# Single-residue replacements in a minibinder against an antitoxin-like protein

The target is the antitoxin Xre/MbcA/ParS-like toxin-binding domain-containing protein from Actinomycetota.

Target sequence: MSSTQLLWAEAHRVTIRLNVHEIVSQLNTHLGATLVATLAGVNDRKLPYRWAKPDGPIPGDAAMQRLQTAHRIWHVLSANEPDQVVRAWFIGANPLLDETPPVMALREGDLRGTAKAAESFIDGTWHG

Starting minibinder, 71 residues: GKEEAEKIVKDLKKEFEKTDPNSMEELVNIIEKFYKAIRKLLKQGDPALNVPIEQLKGLYQEAVEKLEALR

Modelled complex:
């Protein structure tokens, strides 16, 4: 198993052990609530703050999947990149996503494609 | 071609100027229009479109900066 595969396996284990309130709290801290709202598919930039509260509402199924995917991607990228670089990756037009930013690809529900784009960034940046 | 691409840039620039910089929904909508327009022009593979494409990329970057600045 490659070191990249080990990072993704660890990110998956970490994300499935966290409840959604912890996932959103970490994403708010490292990506900011506006980007979290965007990738989750909502238009209320205050909603991620409510989701982050331990007794707060639970995101719907689609938002949950987007948040969990974003958390795994953030976890993997942050292993060797500061938050500024990780945020820049999420908002930059991405050729592997047909010039769609990863944050918008997640909003559209392309979870697998966005994760593959993150893997390519790791391969080009950390291994190339 | 190029004339159509220049009209796309002009029209989207005017729409962006009318976009409320405090509206997450409006910014997301114009961002979507920008990257879809860039994709459309890139698929034509025409070097004459490079200037309009770069103009759209600049506008896209401005819109994303406004989105990230919301709190």
């Amino acid at each position: 198993m490659s070191s990249t595969q080990l990072l993704w396996a660890e990110a998956h284990r970490v994300t499935i052990r966290l409840n959604v309130h912890e996932i959103v709290s970490q994403l708010n801290t490292h990506l900011g609530a506006t980007l979290v709202a965007t990738l989750a598919g909502v238009n209320d930039r205050k909603l991620p703050y409510r989701w982050a509260k331990p007794d707060g509402p639970i995101p719907g199924d689609a938002a949950m999947q987007r948040l969990q995917t974003a958390h795994r991607i953030w976890h993997v990228l942050s292993a060797n990149e500061p938050d500024q670089v990780v945020r820049a990756w999420f908002i930059g037009a991405n050729p592997l996503l047909d010039e769609t930013p990863p944050v918008m690809a997640l909003r559209e529900g392309d979870l697998r494609g966005t994760a593959k784009a993150a893997e390519s960034f790791i391969d080009g940046t950390w291994h190339g | 071609g190029k004339e159509e691409a220049e009209k796309i840039v002009k029209d989207l620039k005017k729409e962006f100027e009318k976009t409320d910089p405090n509206s997450m929904e409006e910014l997301v909508n114009i961002i979507e229009k920008f990257y879809k327009a860039i994709r459309k022009l890139l698929k034509q593979g025409d070097p004459a479109l490079n200037v309009p494409i770069e103009q759209l990329k600049g506008l896209y970057q401005e819109a994303v900066e406004k989105l990230e600045a919301l709190r």

All structures and effects on binding described here are computational predictions, not measurements.

## Step 1: E32K

E32K can be called neutral for predicted binding, so the starting design remains the parent. E32, on binder helix 2, lies near the like-charged target E108. Lysine turns that pairing into a salt bridge and also rests against target M104. The better charge match brings no evident benefit, which suggests that this pairing contributes little.

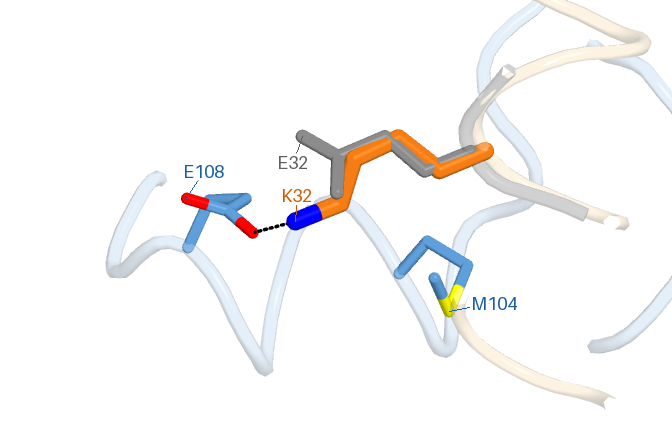
E32K beside target M104 and E108, with the old side chain in gray, the new one in orange and target residues in blue. Here and below, any dashes link polar atoms that lie close in one sampled model; some don't hold up in repeat predictions, and the text doesn't count them.

## Step 2: M24Q

The modelled complex bearing M24Q is likely about as tight as the parent's, and the parent is kept. M24, on binder helix 2, lies against target A37, T38, N43 and R45. Glutamine touches target T34 and N43 and hydrogen bonds to T38 and the V42 backbone. These polar bonds may offset the packing that is lost.

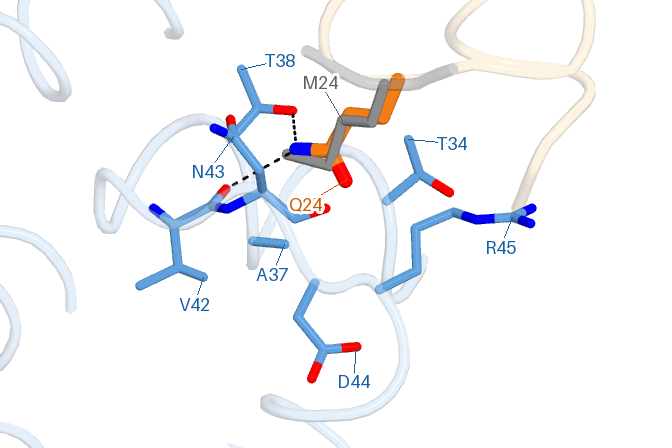
M24Q with target T34, A37, T38 and V42 to R45.

## Step 3: R39K

In the computation, R39K appears neutral for binding and is not carried forward. R39, on binder helix 2, lies along target D98 and hydrogen bonds to its backbone and to target T100. Lysine keeps only the D98 packing, while contact with target M104 passes from binder V28 to E32. A long, positive side chain may be enough beside this acidic loop.

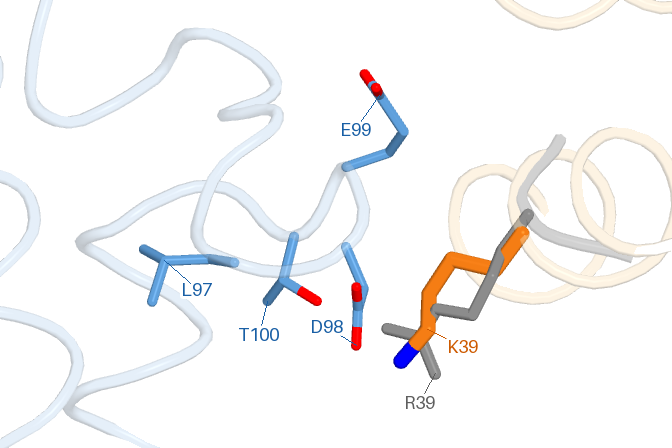
R39K with target L97, D98, E99 and T100.

## Step 4: L42E

For L42E, predicted binding deteriorates relative to the parent, so leucine stays. L42, on binder helix 2, rests against target E99. Glutamate would bring a negative charge toward that acidic residue, and repulsion may contribute. The variant cannot be placed reliably on the target, however, so no contacts confirm this.

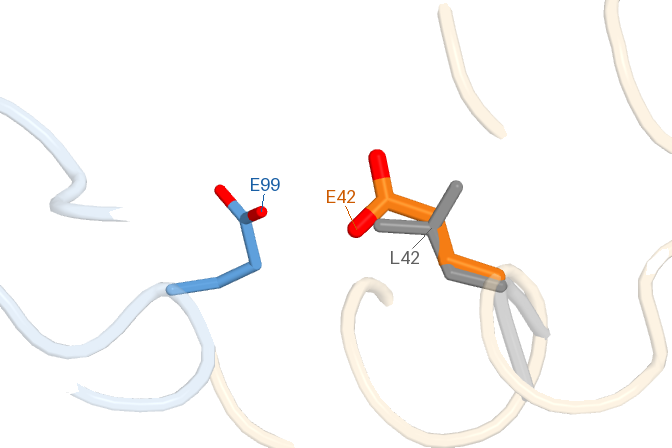
L42E near target E99, with the variant laid onto the parent's pose.

## Step 5: R71N

R71N seems to enhance predicted affinity, and the variant becomes the parent. R71, the binder's C-terminal residue, only grazes target T34. Asparagine hydrogen bonds to the backbone of target L31, T34 and L35, sits against G32, and bonds to T34 through its own backbone. Binder M24 also gains contact with target T34. The short amide plausibly suits the backbone groups exposed at the start of this target helix.

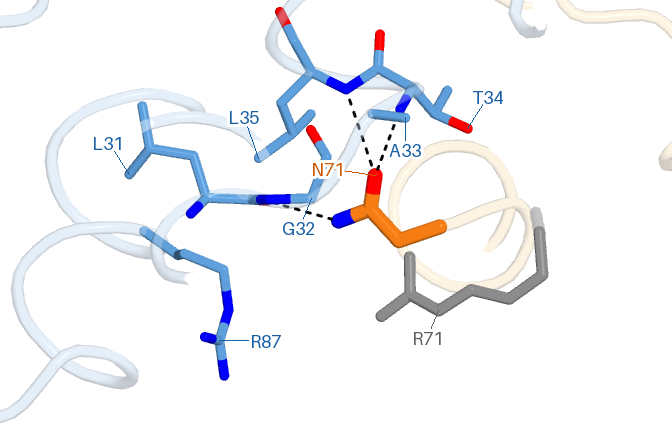
R71N with target L31 to L35 and R87, the old binder laid onto the new pose.

## Step 6: N71Y

N71Y counts as a large loss for predicted binding, and asparagine is retained. The replacement removes the amide that bonds to the backbone of target L31, T34 and L35, and no dependable arrangement of the complex emerges. Tyrosine, like the earlier arginine, is probably too large to make the same close-range bonds.

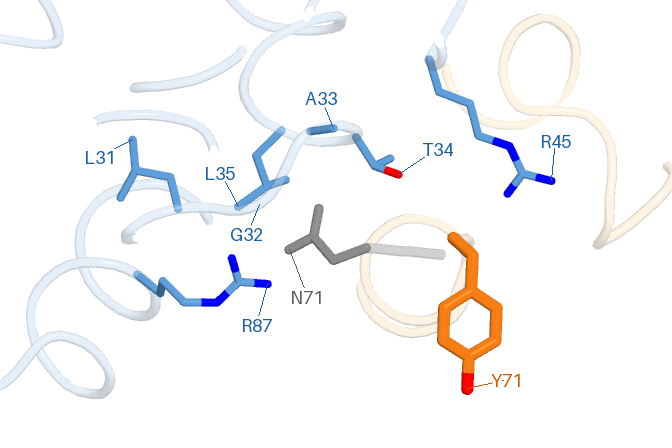
N71Y with target L31 to L35, R45 and R87.

## Step 7: Y60M

The complex bearing Y60M is predicted to be far tighter than the parent's, and the replacement is carried forward alongside R71N. Y60, on binder helix 3, contacts target A93 and P101 and hydrogen bonds to the backbone of I91 and A93. Methionine keeps the packing and gives up the bonds. Elsewhere, binder I31 and E32 now reach target M104, and binder K57 forms a salt bridge with target E99. A slimmer, flexible side chain may let both helices settle better, outweighing the lost hydrogen bonds.

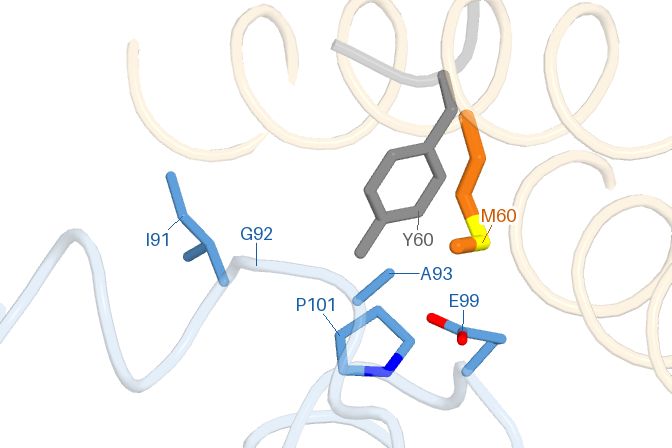
Y60M with target I91, G92, A93, E99 and P101.

## Step 8: M60F

As modelled, M60F appears to compromise binding, so methionine stays. Phenylalanine still meets target A93 and P101 and adds G92, while binder R39 gains a hydrogen bond to the target D98 backbone. However, the contacts of binder I31, E32 and K57 that arrived with methionine are lost. This points to the rigid ring, shared with tyrosine, as the likely obstacle.

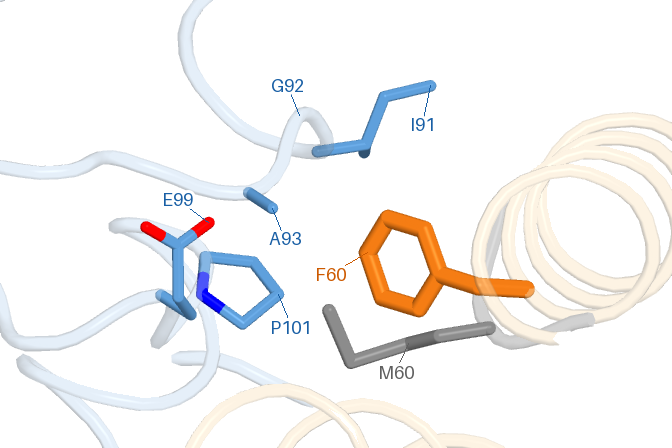
M60F with target I91, G92, A93, E99 and P101.

## Step 9: E68A

With E68A, predicted binding persists essentially unchanged, and the parent stands. E68, on binder helix 3, forms a salt bridge with target R87 and touches I91. Alanine instead touches target L35 and bonds to R87 through its own backbone. A backbone hydrogen bond to target R45 shifts from binder L70 to N71, which loses its contacts with target L31 and G32. The salt bridge seems dispensable, perhaps because the C-terminus can rearrange.

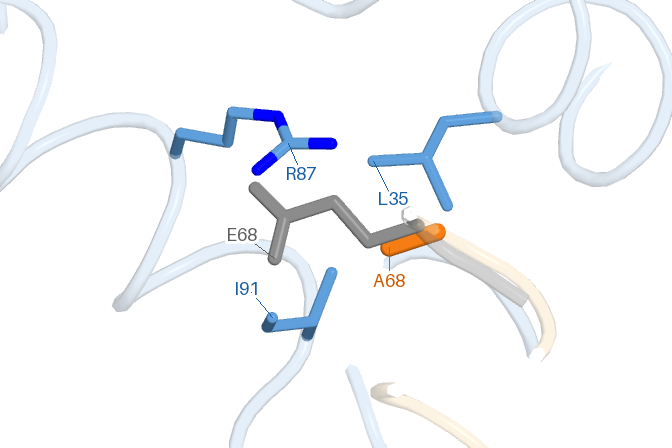
E68A with target L35, R87 and I91.

## Step 10: L42S

L42S seems to diminish predicted affinity and is set aside. In the current parent, binder L42 makes only marginal contact with target E99, and serine makes no consistent contact with the target. So small a change at the interface does not explain the loss.

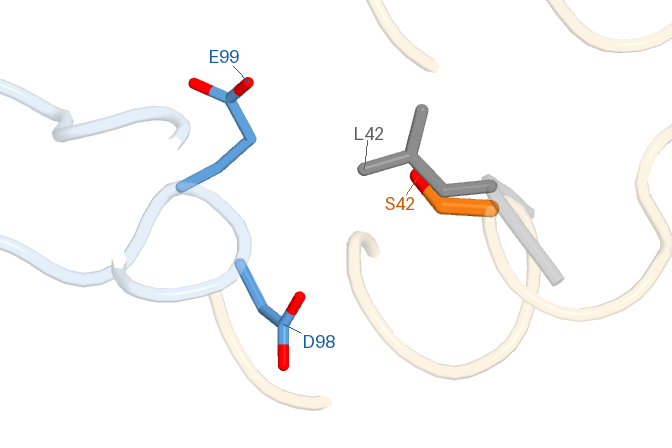
L42S with target D98 and E99.

## Step 11: L42P

L42P rates as neutral for predicted binding, leaving the parent in place. Like serine, proline gives up the faint contact with target E99 and finds no stable partner. Proline usually disturbs a helix, and the contacts do not show why it is tolerated here when serine is not.

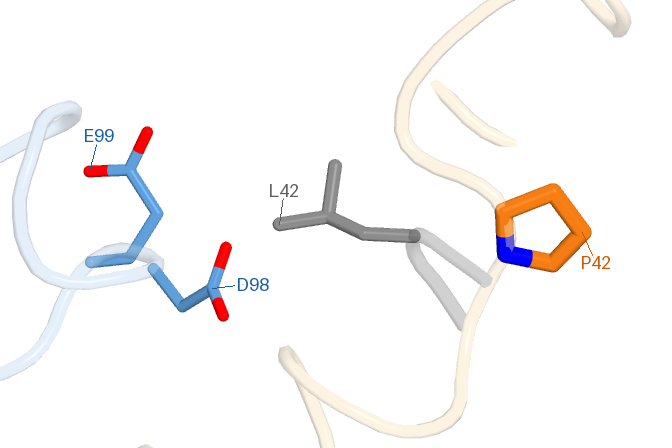
L42P with target D98 and E99.

## Step 12: E25D

The complex bearing E25D is expected to be about as tight as the parent's, so glutamate is kept. Either acidic residue, on binder helix 2, lies against target N43. The variant adds a salt bridge from binder E32 to target R107, and binder L42 and E68 meet target D98 and L35, respectively. The shorter side chain apparently suffices, and the extra contacts bring no clear gain.

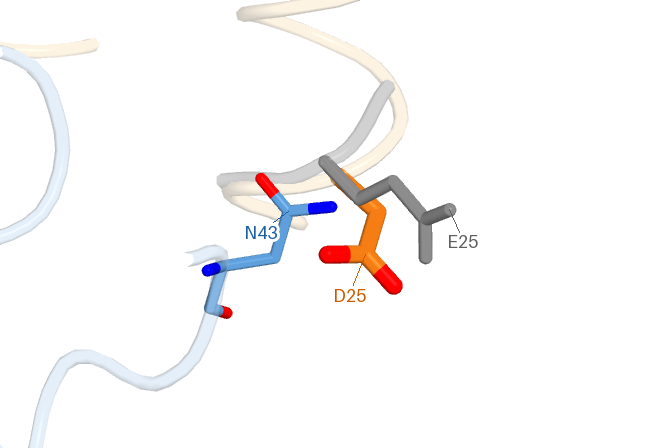
E25D with target N43.

## Step 13: K57H

By the calculation, K57H appears to compromise binding and is not adopted. K57, on binder helix 3, lies against target E99 and forms a salt bridge with it. Histidine keeps the contact but offers a hydrogen bond in place of the bridge. Because histidine is mostly uncharged at neutral pH, the loss suggests that positive charge matters here.

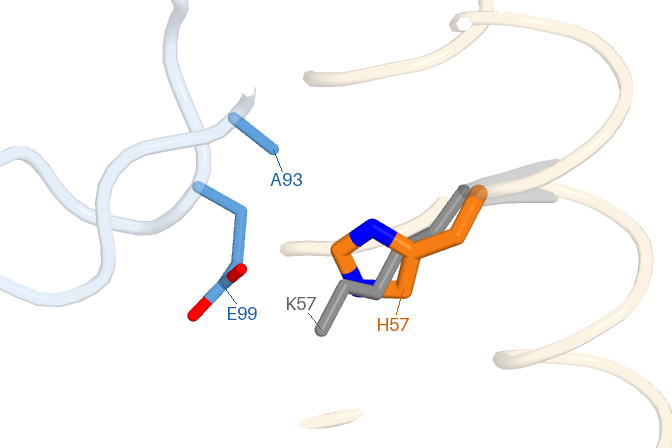
K57H with target A93 and E99.

## Step 14: M60H

For M60H, computed binding deteriorates, and the parent is retained. Histidine touches target A93 and P101 as methionine does, and binder R39 gains a bond to the target D98 backbone. Yet binder K57 loses its salt bridge to target E99, and binder E32 and L67 part from target M104 and T38, respectively. As with tyrosine and phenylalanine, a ring here seems to unsettle contacts elsewhere.

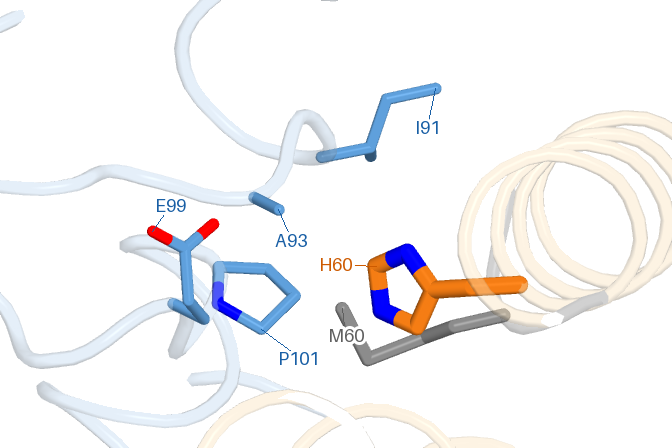
M60H with target I91, A93, E99 and P101.

## Step 15: M24F

M24F seems to leave predicted affinity intact and is not carried forward. Phenylalanine covers the same target residues as methionine: T34, A37, T38, N43 and R45. Binder E32 and L42 gain contacts with target R107 and D98, while binder E25 and L67 lose theirs with target N43 and L35. Unlike position 60, this site appears to have room for a ring.

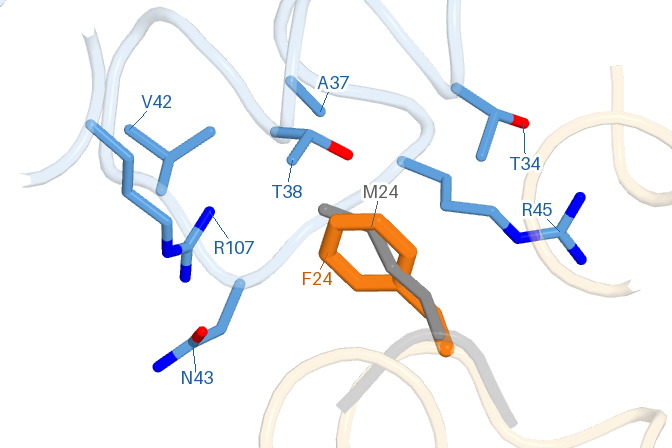
M24F with target T34, A37, T38, V42, N43, R45 and R107.

## Step 16: R39V

R39V amounts to a large loss for predicted binding, so arginine stays. In this parent, binder R39 hydrogen bonds to target T100 and forms a salt bridge with E108. Valine does neither and only brushes target D98. Since lysine is tolerated in the starting design, reach and positive charge probably matter most, although valine removes both and cannot separate them.

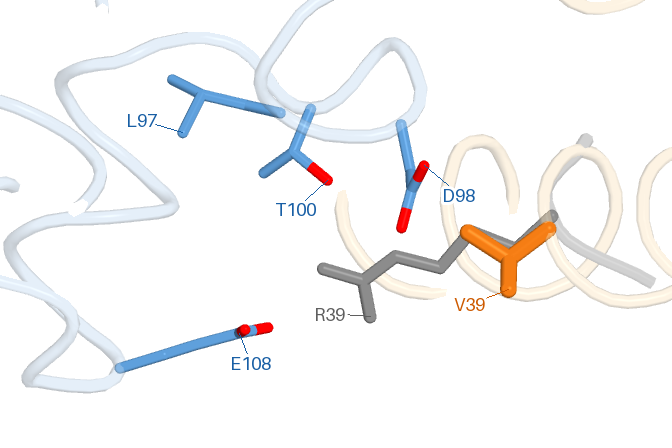
R39V with target L97, D98, T100 and E108.

## Step 17: L67A

The modelled complex bearing L67A is likely far looser than the parent's, and leucine is kept. L67, on binder helix 3, fits against target T34, L35 and T38, whereas alanine touches only target I91. Binder E25 and E68 also lose their packing with target N43 and I91, and binder L70 its backbone bond to target T34. Leucine's nonpolar bulk probably anchors this end of the interface.

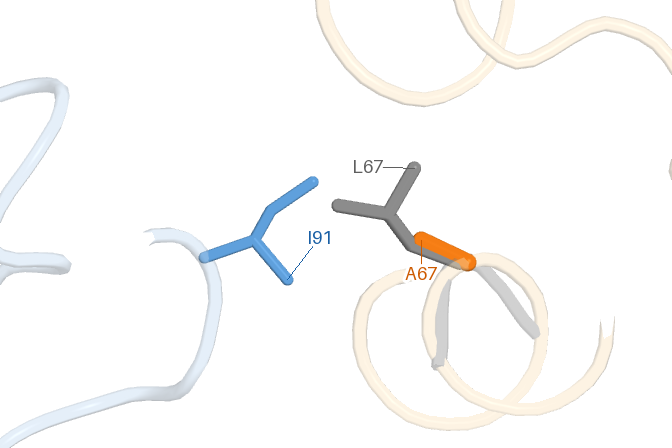
L67A with target I91, the old binder laid onto the new pose.

## Step 18: L42R

In the prediction, L42R appears neutral for binding, and the parent is unchanged. Where leucine scarcely reaches target E99, arginine lies against it and forms salt bridges with target D98 and E99. These may be too exposed to solvent to add much. Arginine is tolerated where glutamate is not, but charge does not account for the difference between serine and proline.

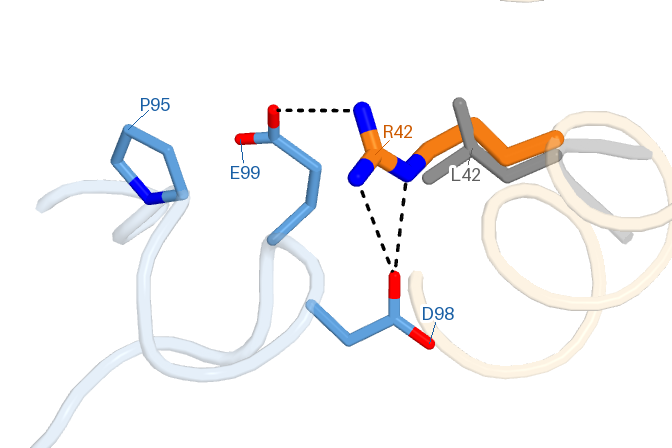
L42R with target P95, D98 and E99.

## Step 19: M24E

With M24E, predicted binding deteriorates sharply, and methionine is retained. Of methionine's contacts with target T34, A37, T38, N43 and R45, glutamate keeps only T34. Binder L67 also loses target T38, and binder L70 its packing against target T34 and R45. Because the similarly sized glutamine is tolerated in the starting design, the negative charge is the likely cause, perhaps through the cost of partly burying it.

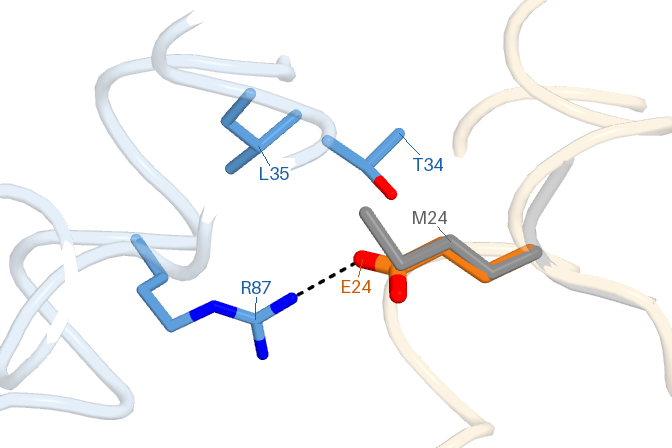
M24E with target T34, L35 and R87, the old binder laid onto the new pose.

## Final design and target preferences

The best design in the series is Y60M/R71N, which is predicted to bind far better than the starting design.

Final sequence: GKEEAEKIVKDLKKEFEKTDPNSMEELVNIIEKFYKAIRKLLKQGDPALNVPIEQLKGLMQEAVEKLEALN

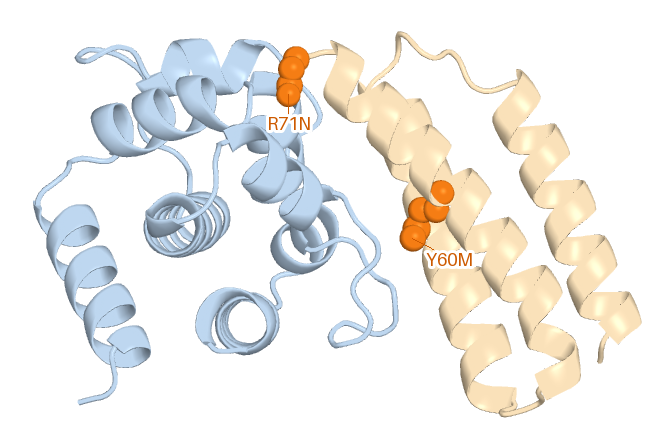
The whole final complex, with the target in pale blue, the binder in pale orange and the Y60M/R71N side chains as orange spheres.

Along the target stretch from L31 to R45, the predictions favor a bulky aliphatic residue at binder position 67 and a sizeable uncharged one at 24, where methionine, phenylalanine and glutamine all serve. At binder position 71 they favor asparagine, whose short amide bonds to the target backbone. Against target A93 and P101, they prefer flexible methionine at binder position 60 to every ring tried. Facing the acidic target residues D98, E99 and E108, they favor long, positive side chains at binder positions 39 and 57.

The largest predicted penalties come from glutamate at binder position 24, valine at 39, alanine at 67 and tyrosine at 60 or 71. Histidine at 57, phenylalanine or histidine at 60, and glutamate or serine at 42 are also disfavored. Adding salt bridges at 32 or 42, or removing the one at 68, leaves predicted binding about the same, so a charge pair alone is a poor guide to improvement against this target.